Nanobody design against a TusA family sulfurtransferase

Target, a TusA family sulfurtransferase or one domain of it: MNKESETIPDKTIDCIGLFCPIPIFNTTEAINTIEIGEVLEVLTDDPASTHDIPRWAKRTGHKFLKFEDLGDNYRFLIERTK

Starting nanobody: QVQLVESGGGLVRTGGSLRLSCAASGSISDDGINKWYRQAPGLQREWIATIQQRRKPVYASSVEGRFTGSRENEETVYLYLNNLEPEDTAVYYCEVFVVREAEAYWGQGTQVTVSS

Here is the predicted structure of the unmutated complex.
């Protein structure tokens, strides 16, 4: 099932104002606090996150659902798979 | 998946200008982050510009004020090289990082040669 623009996340973490590597650390902690199949929303403004979060999802096997550039920050939706 | 072709390089005298283009075989959507690099003979590859759809381009200090990047459409990104100096002689590469795929795609490069 495709969980895209209308997906309501099960948990949101706010990493705005945080630099590499803190957003990845927080994302790793947060994904383990939701159930398999649930969706984590991550908000960042460090440009490094546009590379780090998708690579983290690929490396961990979690499903990368969505990336949005909102102008003043970035938004990621990640589905926990394991 | 995405193939990139750089063009627009050539021989130009000091003070001259060139327009480089990076054309993609597929759509460079909101997921794509374009970067330009260059590599002079005997040196390591140097990042020179990052171009994103909703943000101002960012430039390395060595080229800021002289180079301008822009996205023409979903398939083409340009790099305008102004006030060229012999030190700008290099092969110029474009990269597209596709965020959703976590994959980078590269072109084969275009040569820029600046003569005194």
């Amino acid at each position: 099932m495709n969980k895209e623009s209308e997906t309501i996340p099960d948990k949101t973490i706010d990493c705005i104002g945080l630099f590499c590597p803190i957003p990845i650390f927080n994302t790793t902690e947060a994904i383990n606090t939701i159930e398999i199949g649930e969706v984590l929303e991550v908000l960042t403004d460090d440009p490094a996150s546009t590379h780090d979060i998708p690579r983290w999802a690929k490396r961990t096997g979690h499903k990368f659902l969505k990336f949005e550039d909102l102008g003043d920050n970035y938004r990621f939706l990640i589905e926990r798979t394991k | 998946q995405v193939q990139l072709v750089e063009s627009g390089g050539g021989l130009v005298r000091t003070g001259g200008s060139l327009r480089l283009s990076c054309a993609a075989s597929g759509s460079i959507s909101d997921d794509g982050i374009n970067k330009w690099y260059r590599q002079a003979p005997g040196l390591q590859r140097e990042w020179i510009a990052t171009i994103q759809q909703r943000r101002k381009p960012v430039y390395a200090s060595s080229v800021e004020g002289r180079f301008t990047g822009s996205r023409e459409n979903e398939e083409t990104v340009y790099l305008y090289l102004n006030n060229l100096e012999p030190e700008d002689t290099a092969v110029y590469y474009c990269e597209v990082f596709v965020v959703r795929e976590a994959e980078a795609y590269w072109g084969q490069g275009t040569q820029v040669t600046v003569s005194s």

The site spans a helix of the target (T50, H51, P54), neighboring strands (F64 to F67, D69, Y74) and the loop at G71. In the starting design, binder I33 in CDR1 rests against target T50, and binder R55 in CDR2 forms a salt bridge with target D69 and hydrogen bonds with Y74 and the G71 backbone. In CDR3, F97 covers target H51 and P54, V99 meets target P54 and F67, and R100 lies along target F64 while pairing with E4 and hydrogen bonding to the L65 backbone.

All structures and outcomes here are computed rather than measured, with each effect judged by comparing predicted interfaces. Numbering is sequential along each chain and follows no antibody scheme. Swaps always refer to the binder, and each mutant is built on and compared with the running best, initially the starting design.

Mutant 1. I33V+K35E+F97E is predicted to bind far worse. No reliable binding position emerges for it. The swaps shorten the side chain against target T50, reverse a charge at the fringe of target H51, and replace the ring over H51 and P54 with a carboxylate. Burying an acid there is plausibly costly, but the three effects cannot be separated.

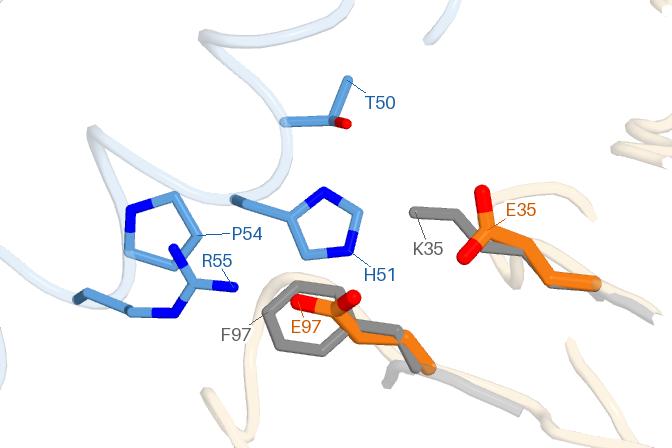
F97E and K35E laid onto the earlier pose near target T50, H51 and P54, with old side chains gray, new ones orange and target residues blue. Dashes in these pictures mark polar contacts in a single prediction; some don't hold up in repeat predictions, and the text doesn't count them.

Mutant 2. D30K+R100K ranks lower. Its placement on the target is uncertain. Binder D30 has no consistent contact to lose, whereas R100 engages target E4, F64 and L65. Lysine keeps the charge but lacks the flat guanidinium group and may fit less well, though the charge reversal at 30 could also be responsible.

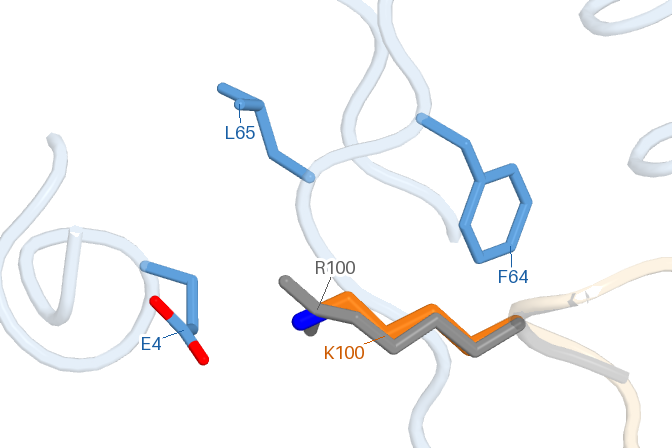
R100K with target E4, F64 and L65.

Mutant 3. D30S+K35R+R54L is predicted to destabilize the complex. The model finds no dependable pose. Binder D30 makes no regular contact, K35 only grazes target H51, and R54 only grazes target D69, so the contacts do not explain the loss.

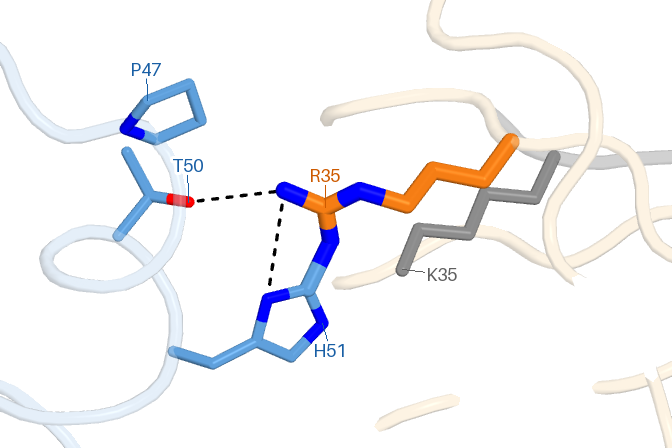
K35R with target P47, T50 and H51.

Mutant 4. R55S+F97Y+E101L is predicted to be highly damaging. The binder has no well-defined position. Serine is too short to reproduce the bonds from binder R55 to target D69, G71 and Y74, which makes it a likely cause. However, the mutant also adds a hydroxyl to the ring by target H51 and removes an acid near target K58, and none of these swaps is isolated.

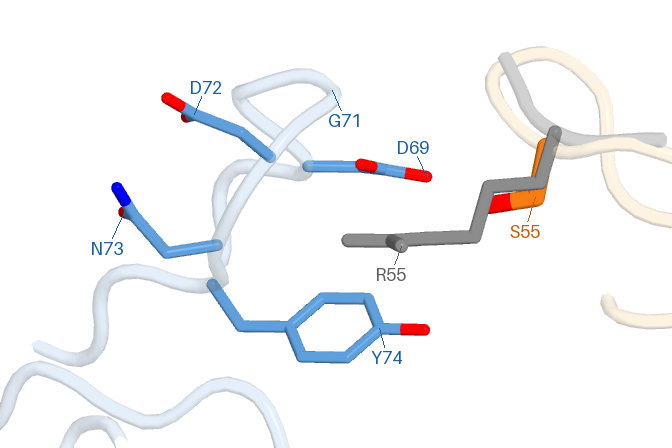
R55S laid onto the earlier pose, with target D69, G71 and Y74.

Mutant 5. R55K alone is predicted to bind more weakly. The pose becomes uncertain even though the positive charge remains. Arginine can donate hydrogen bonds in several directions, here to target D69, Y74 and the G71 backbone. The position therefore seems to need that reach and geometry as well as a charge.

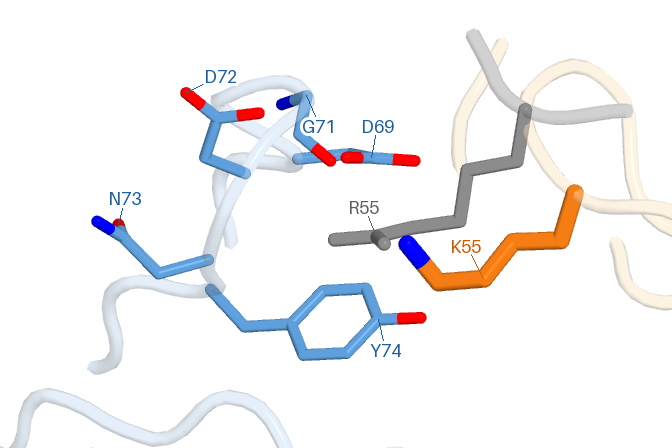
R55K with target D69, G71 and Y74.

Mutant 6. With R54G, predicted binding is much worse. No convincing complex forms in the model, a result that the faint contact between binder R54 and target D69 does not explain. Glycine may loosen the loop that presents binder R55, or a positive charge may be useful beside this acidic part of the target.

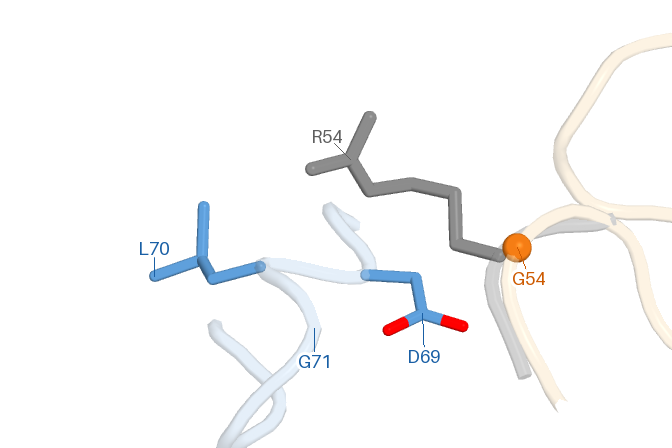
R54G with target D69, L70 and G71.

Mutant 7. R54Y+F97L ranks far lower. It too lacks a trustworthy pose. Tyrosine removes the charge near target D69, while leucine gives up the flat aromatic face against target H51 and P54. Since a swap at binder 54 can be damaging by itself, this says little about leucine at 97.

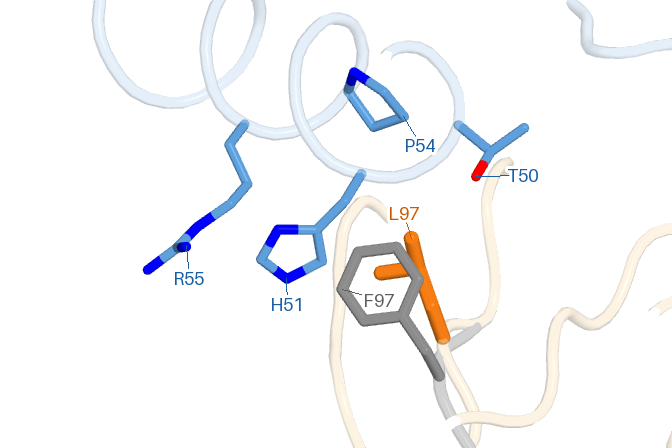
F97L with target T50, H51 and P54.

Mutant 8. R100Y is predicted to destabilize the complex severely. The model cannot place the binder with confidence. Tyrosine cannot keep the salt bridge to target E4, and its rigid ring may fit poorly where the flexible arginine chain follows target F64. This mutant does not distinguish the loss of charge from the change in shape.

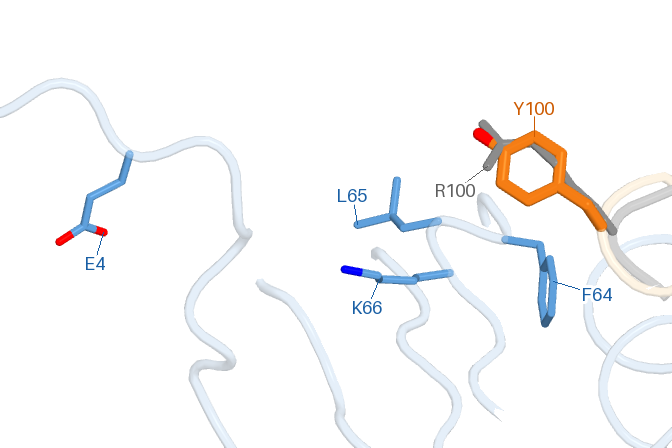
R100Y with target E4, F64, L65 and K66.

Mutant 9. For R55K+F97R, the prediction is much weaker binding. Its pose is unresolved. Lysine at 55 is already unfavorable alone, and the larger drop here suggests that a charged side chain is also a poor substitute for the ring over target H51 and P54. The starting design is still the running best.

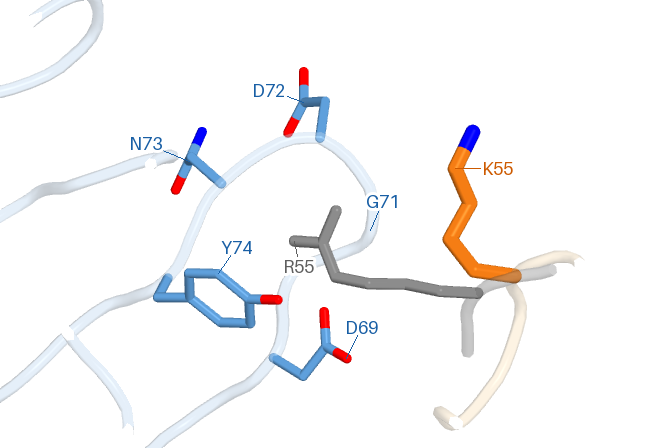
R55K laid onto the earlier pose, with target D69, G71 and Y74.

Mutant 10. F97Y+R100L is predicted to bind better. Binder Y97 stays against target H51 and adds a hydrogen bond to the T50 backbone, while losing the contact with P54. Binder L100 gives up the bonds to target E4 and L65 and lies against F64 and K66, whose ring and long carbon chain suit an aliphatic partner.

The rest of CDR3 shifts too. Binder V99 trades target P54 for T50, A102 trades the target's R55 for K58, and the E101 backbone bonds to that same lysine. Neither swap can take sole credit, but the salt bridge to target E4 is evidently dispensable, and tyrosine at 97 is less likely to be the problem in mutant 4. Both swaps enter the running best.

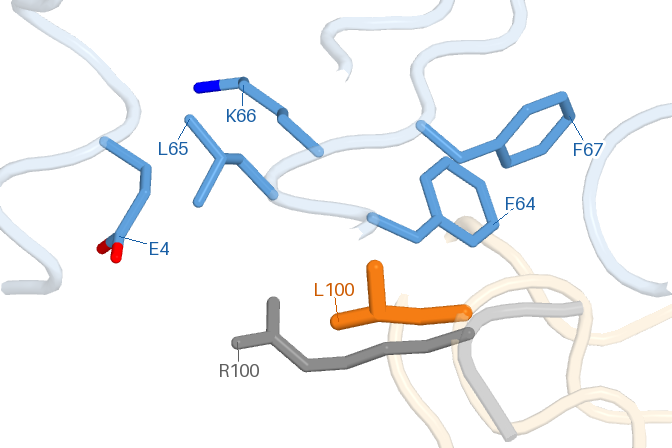
R100L with target E4, F64, L65 and K66.

Mutant 11. Q52G is predicted to bind much more tightly. Binder Q52 hydrogen bonds to target Y74, whereas the glycine only brushes target D69. The new contacts come from its neighbors: the backbones of binder Q53 and R54 both hydrogen bond to D69, and Q53 also rests against it. Binder R55 meanwhile loses its salt bridge to D69 and its bond to the target G71 backbone.

Removing the side chain probably gives CDR2 the room or flexibility to settle its main chain around the aspartate, and this appears to outweigh the lost bonds. G52 is carried forward.

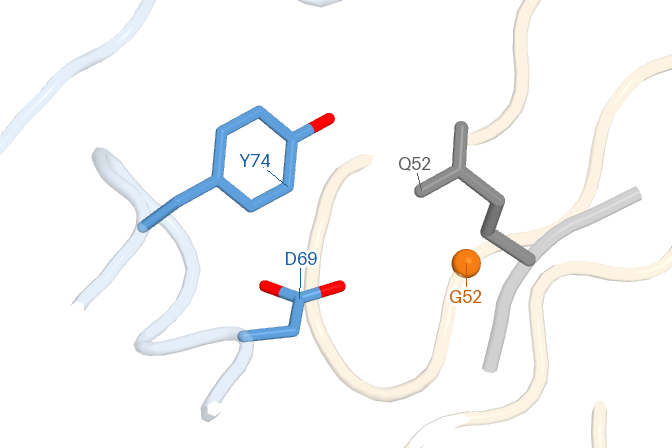
Q52G with target D69 and Y74.

Mutant 12. R54D is predicted to be very damaging. In the running best, binder R54 lies against target D69 and L70 and bonds to D69 through its backbone, but the mutant has no secure pose. Aspartate could in principle keep a backbone bond, yet it brings a negative charge close to D69 and offers L70 little surface. Every replacement of R54 so far, alone or combined, ranks lower, consistent with a preference for a long, positive side chain.

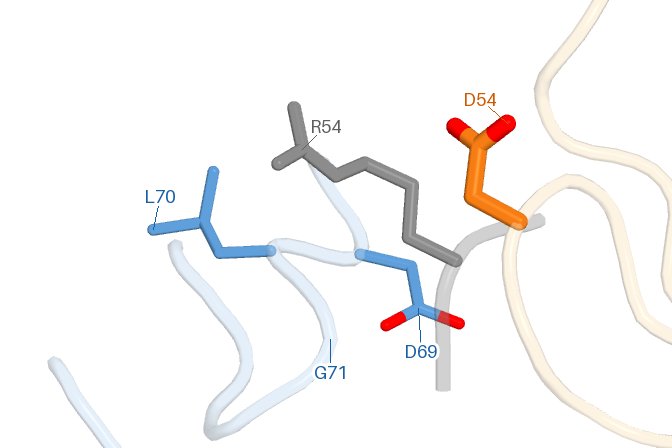
R54D with target D69, L70 and G71.

Mutant 13. G52E+L100S is predicted to bind worse. Binder E52 touches and hydrogen bonds to target Y74, much as glutamine did, but puts a like charge beside target D69. Binder S100 retains target F64 and no longer reaches K66. Elsewhere, binder Q53 loses its packing against D69 and V99 loses F64. Repulsion in CDR2 and thinner hydrophobic cover in CDR3 could each contribute.

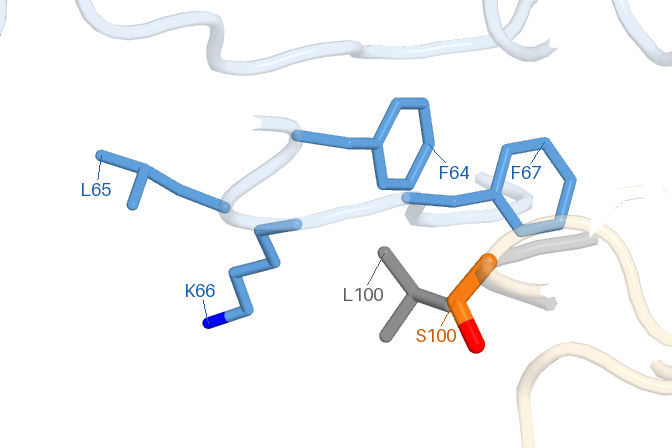
L100S with target F64, L65, K66 and F67.

Mutant 14. L100M is predicted to be tolerated, ranking about level with the running best. Methionine keeps target F64 and K66 and extends to L65 and F67, while binder R55 exchanges its hydrogen bond to target Y74 for one to the G71 backbone. The wider contact brings no clear gain, suggesting that either medium-sized, nonaromatic hydrophobic side chain serves here. Leucine stays.

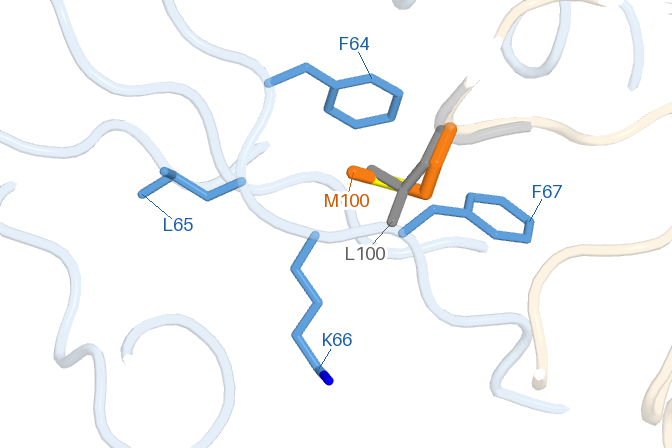
L100M with target F64, L65, K66 and F67.

Mutant 15. S29G+K56R+E101S is predicted to stabilize the complex. Binder positions 29 and 56 have no lasting target contact before or after, and S101 loses the backbone hydrogen bond that E101 makes to target K58. The only gain is packing of binder R55 against target D69. These contacts hardly account for the improvement, which may come from loop shape or overall charge. All three swaps join the running best, with no way to tell which matters.

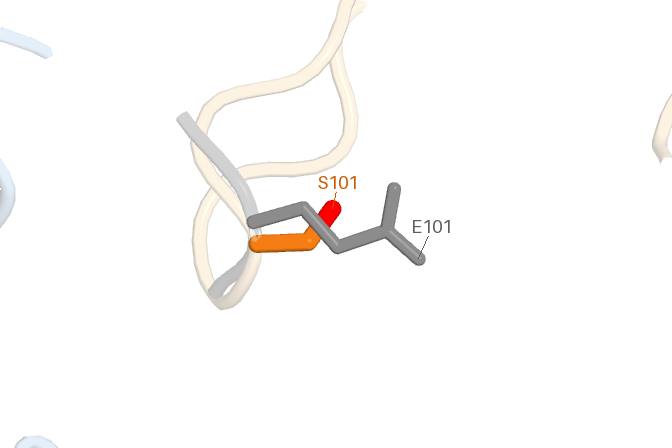
E101S, with no target residue close enough to be drawn.

Mutant 16. V99L ranks much lower. Binder V99 sits among target T50, F64 and F67, where the helix meets the strands, and with leucine the pose is no longer reliable. Both residues are hydrophobic, so the likely issue is shape: leucine is longer and branches farther from the backbone, and may not fit the space that valine fills.

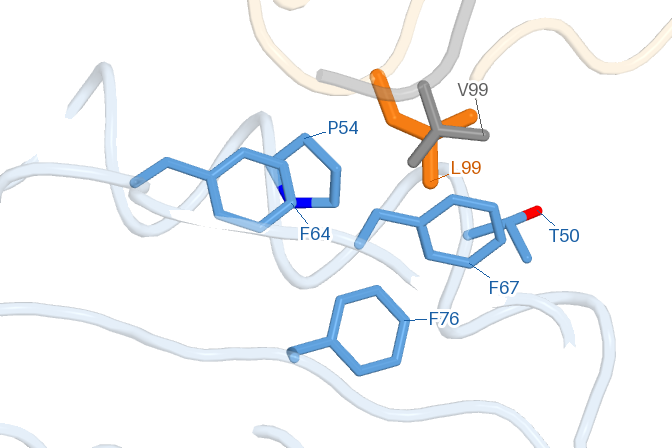
V99L with target T50, P54, F64, F67 and F76.

Mutant 17. R55M+L100W is predicted to bind far more weakly. The model offers no firm placement. In the running best, binder R55 hydrogen bonds to the backbones of target D45 and G71 and contacts D69 and Y74, and methionine cannot donate those side-chain bonds. Tryptophan adds a large ring by target F64 and K66, where tyrosine also fared badly. Either swap could cause the drop.

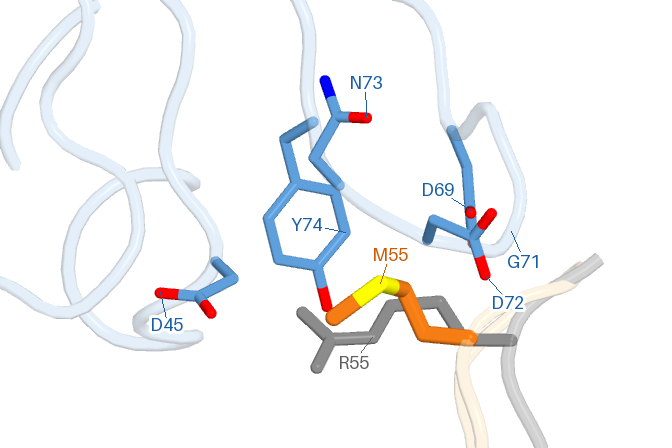
R55M with target D45, D69, G71 and Y74.

Mutant 18. D31Y+R55M is predicted to destabilize the complex strongly. Binder Y31 touches target F67, as the aspartate does. Binder M55 keeps its backbone bond to target D69 and its contacts with D45, D69, G71 and Y74, even adding D72 and N73, and binder R54 now reaches G71. What disappears is the hydrogen bonding to the target D45 and G71 backbones. Extra packing apparently cannot replace it, in keeping with the other swaps at 55, although D31Y may share the blame.

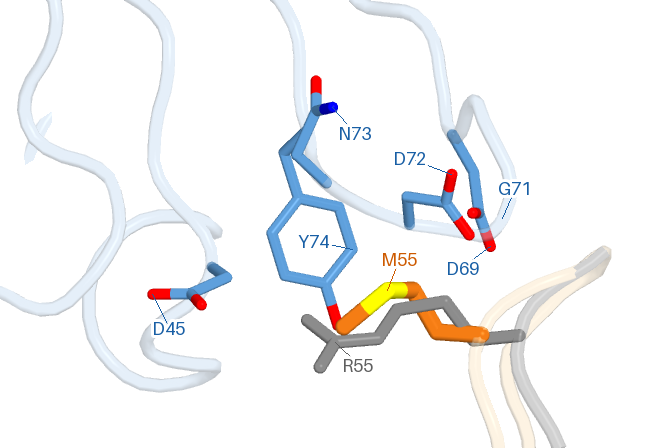
R55M with target D45, D69, G71, D72, N73 and Y74.

The best design overall is mutant 15, which carries S29G+Q52G+K56R+F97Y+R100L+E101S relative to the start. It has a confidently modelled interface and is predicted to bind far better than the starting nanobody.

Final sequence: QVQLVESGGGLVRTGGSLRLSCAASGSIGDDGINKWYRQAPGLQREWIATIGQRRRPVYASSVEGRFTGSRENEETVYLYLNNLEPEDTAVYYCEVYVVLSAEAYWGQGTQVTVSS

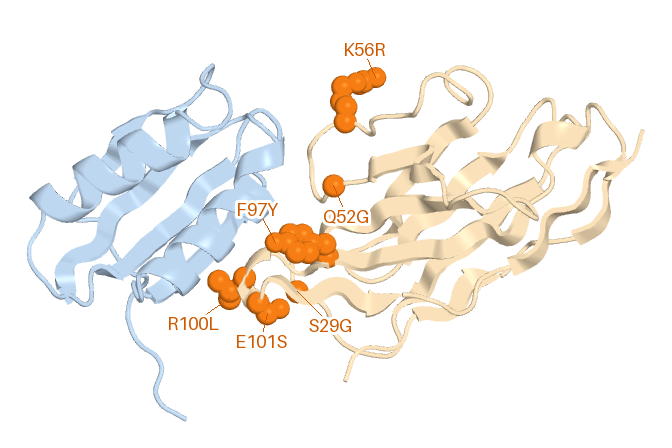
The whole final complex, with the target pale blue, the binder pale orange and side chains that differ from the start as orange spheres.

Around target D69, the predictions favor a CDR2 that can approach closely with its backbone. That means glycine at binder 52, main-chain hydrogen bonds from 53 to 55, and arginine at both 54 and 55. R54 lies along target D69 and L70, while R55 donates hydrogen bonds to the target D45 and G71 backbones. Acids at 52 or 54, glycine at 54, and lysine, serine or methionine at 55 appear only in lower-ranking mutants.

Across the helix and adjoining strands, the predictions favor closely fitted, uncharged side chains: tyrosine at binder 97 against target T50 and H51, valine at 99 among T50, F64 and F67, and leucine or methionine at 100 over F64 and K66. Binder I33 and D31 complete the contact at target T50 and F67, though neither is tested alone. The choices to avoid are a longer side chain at 99, an aromatic ring at 100 and, on evidence from combined swaps only, a charge at 97.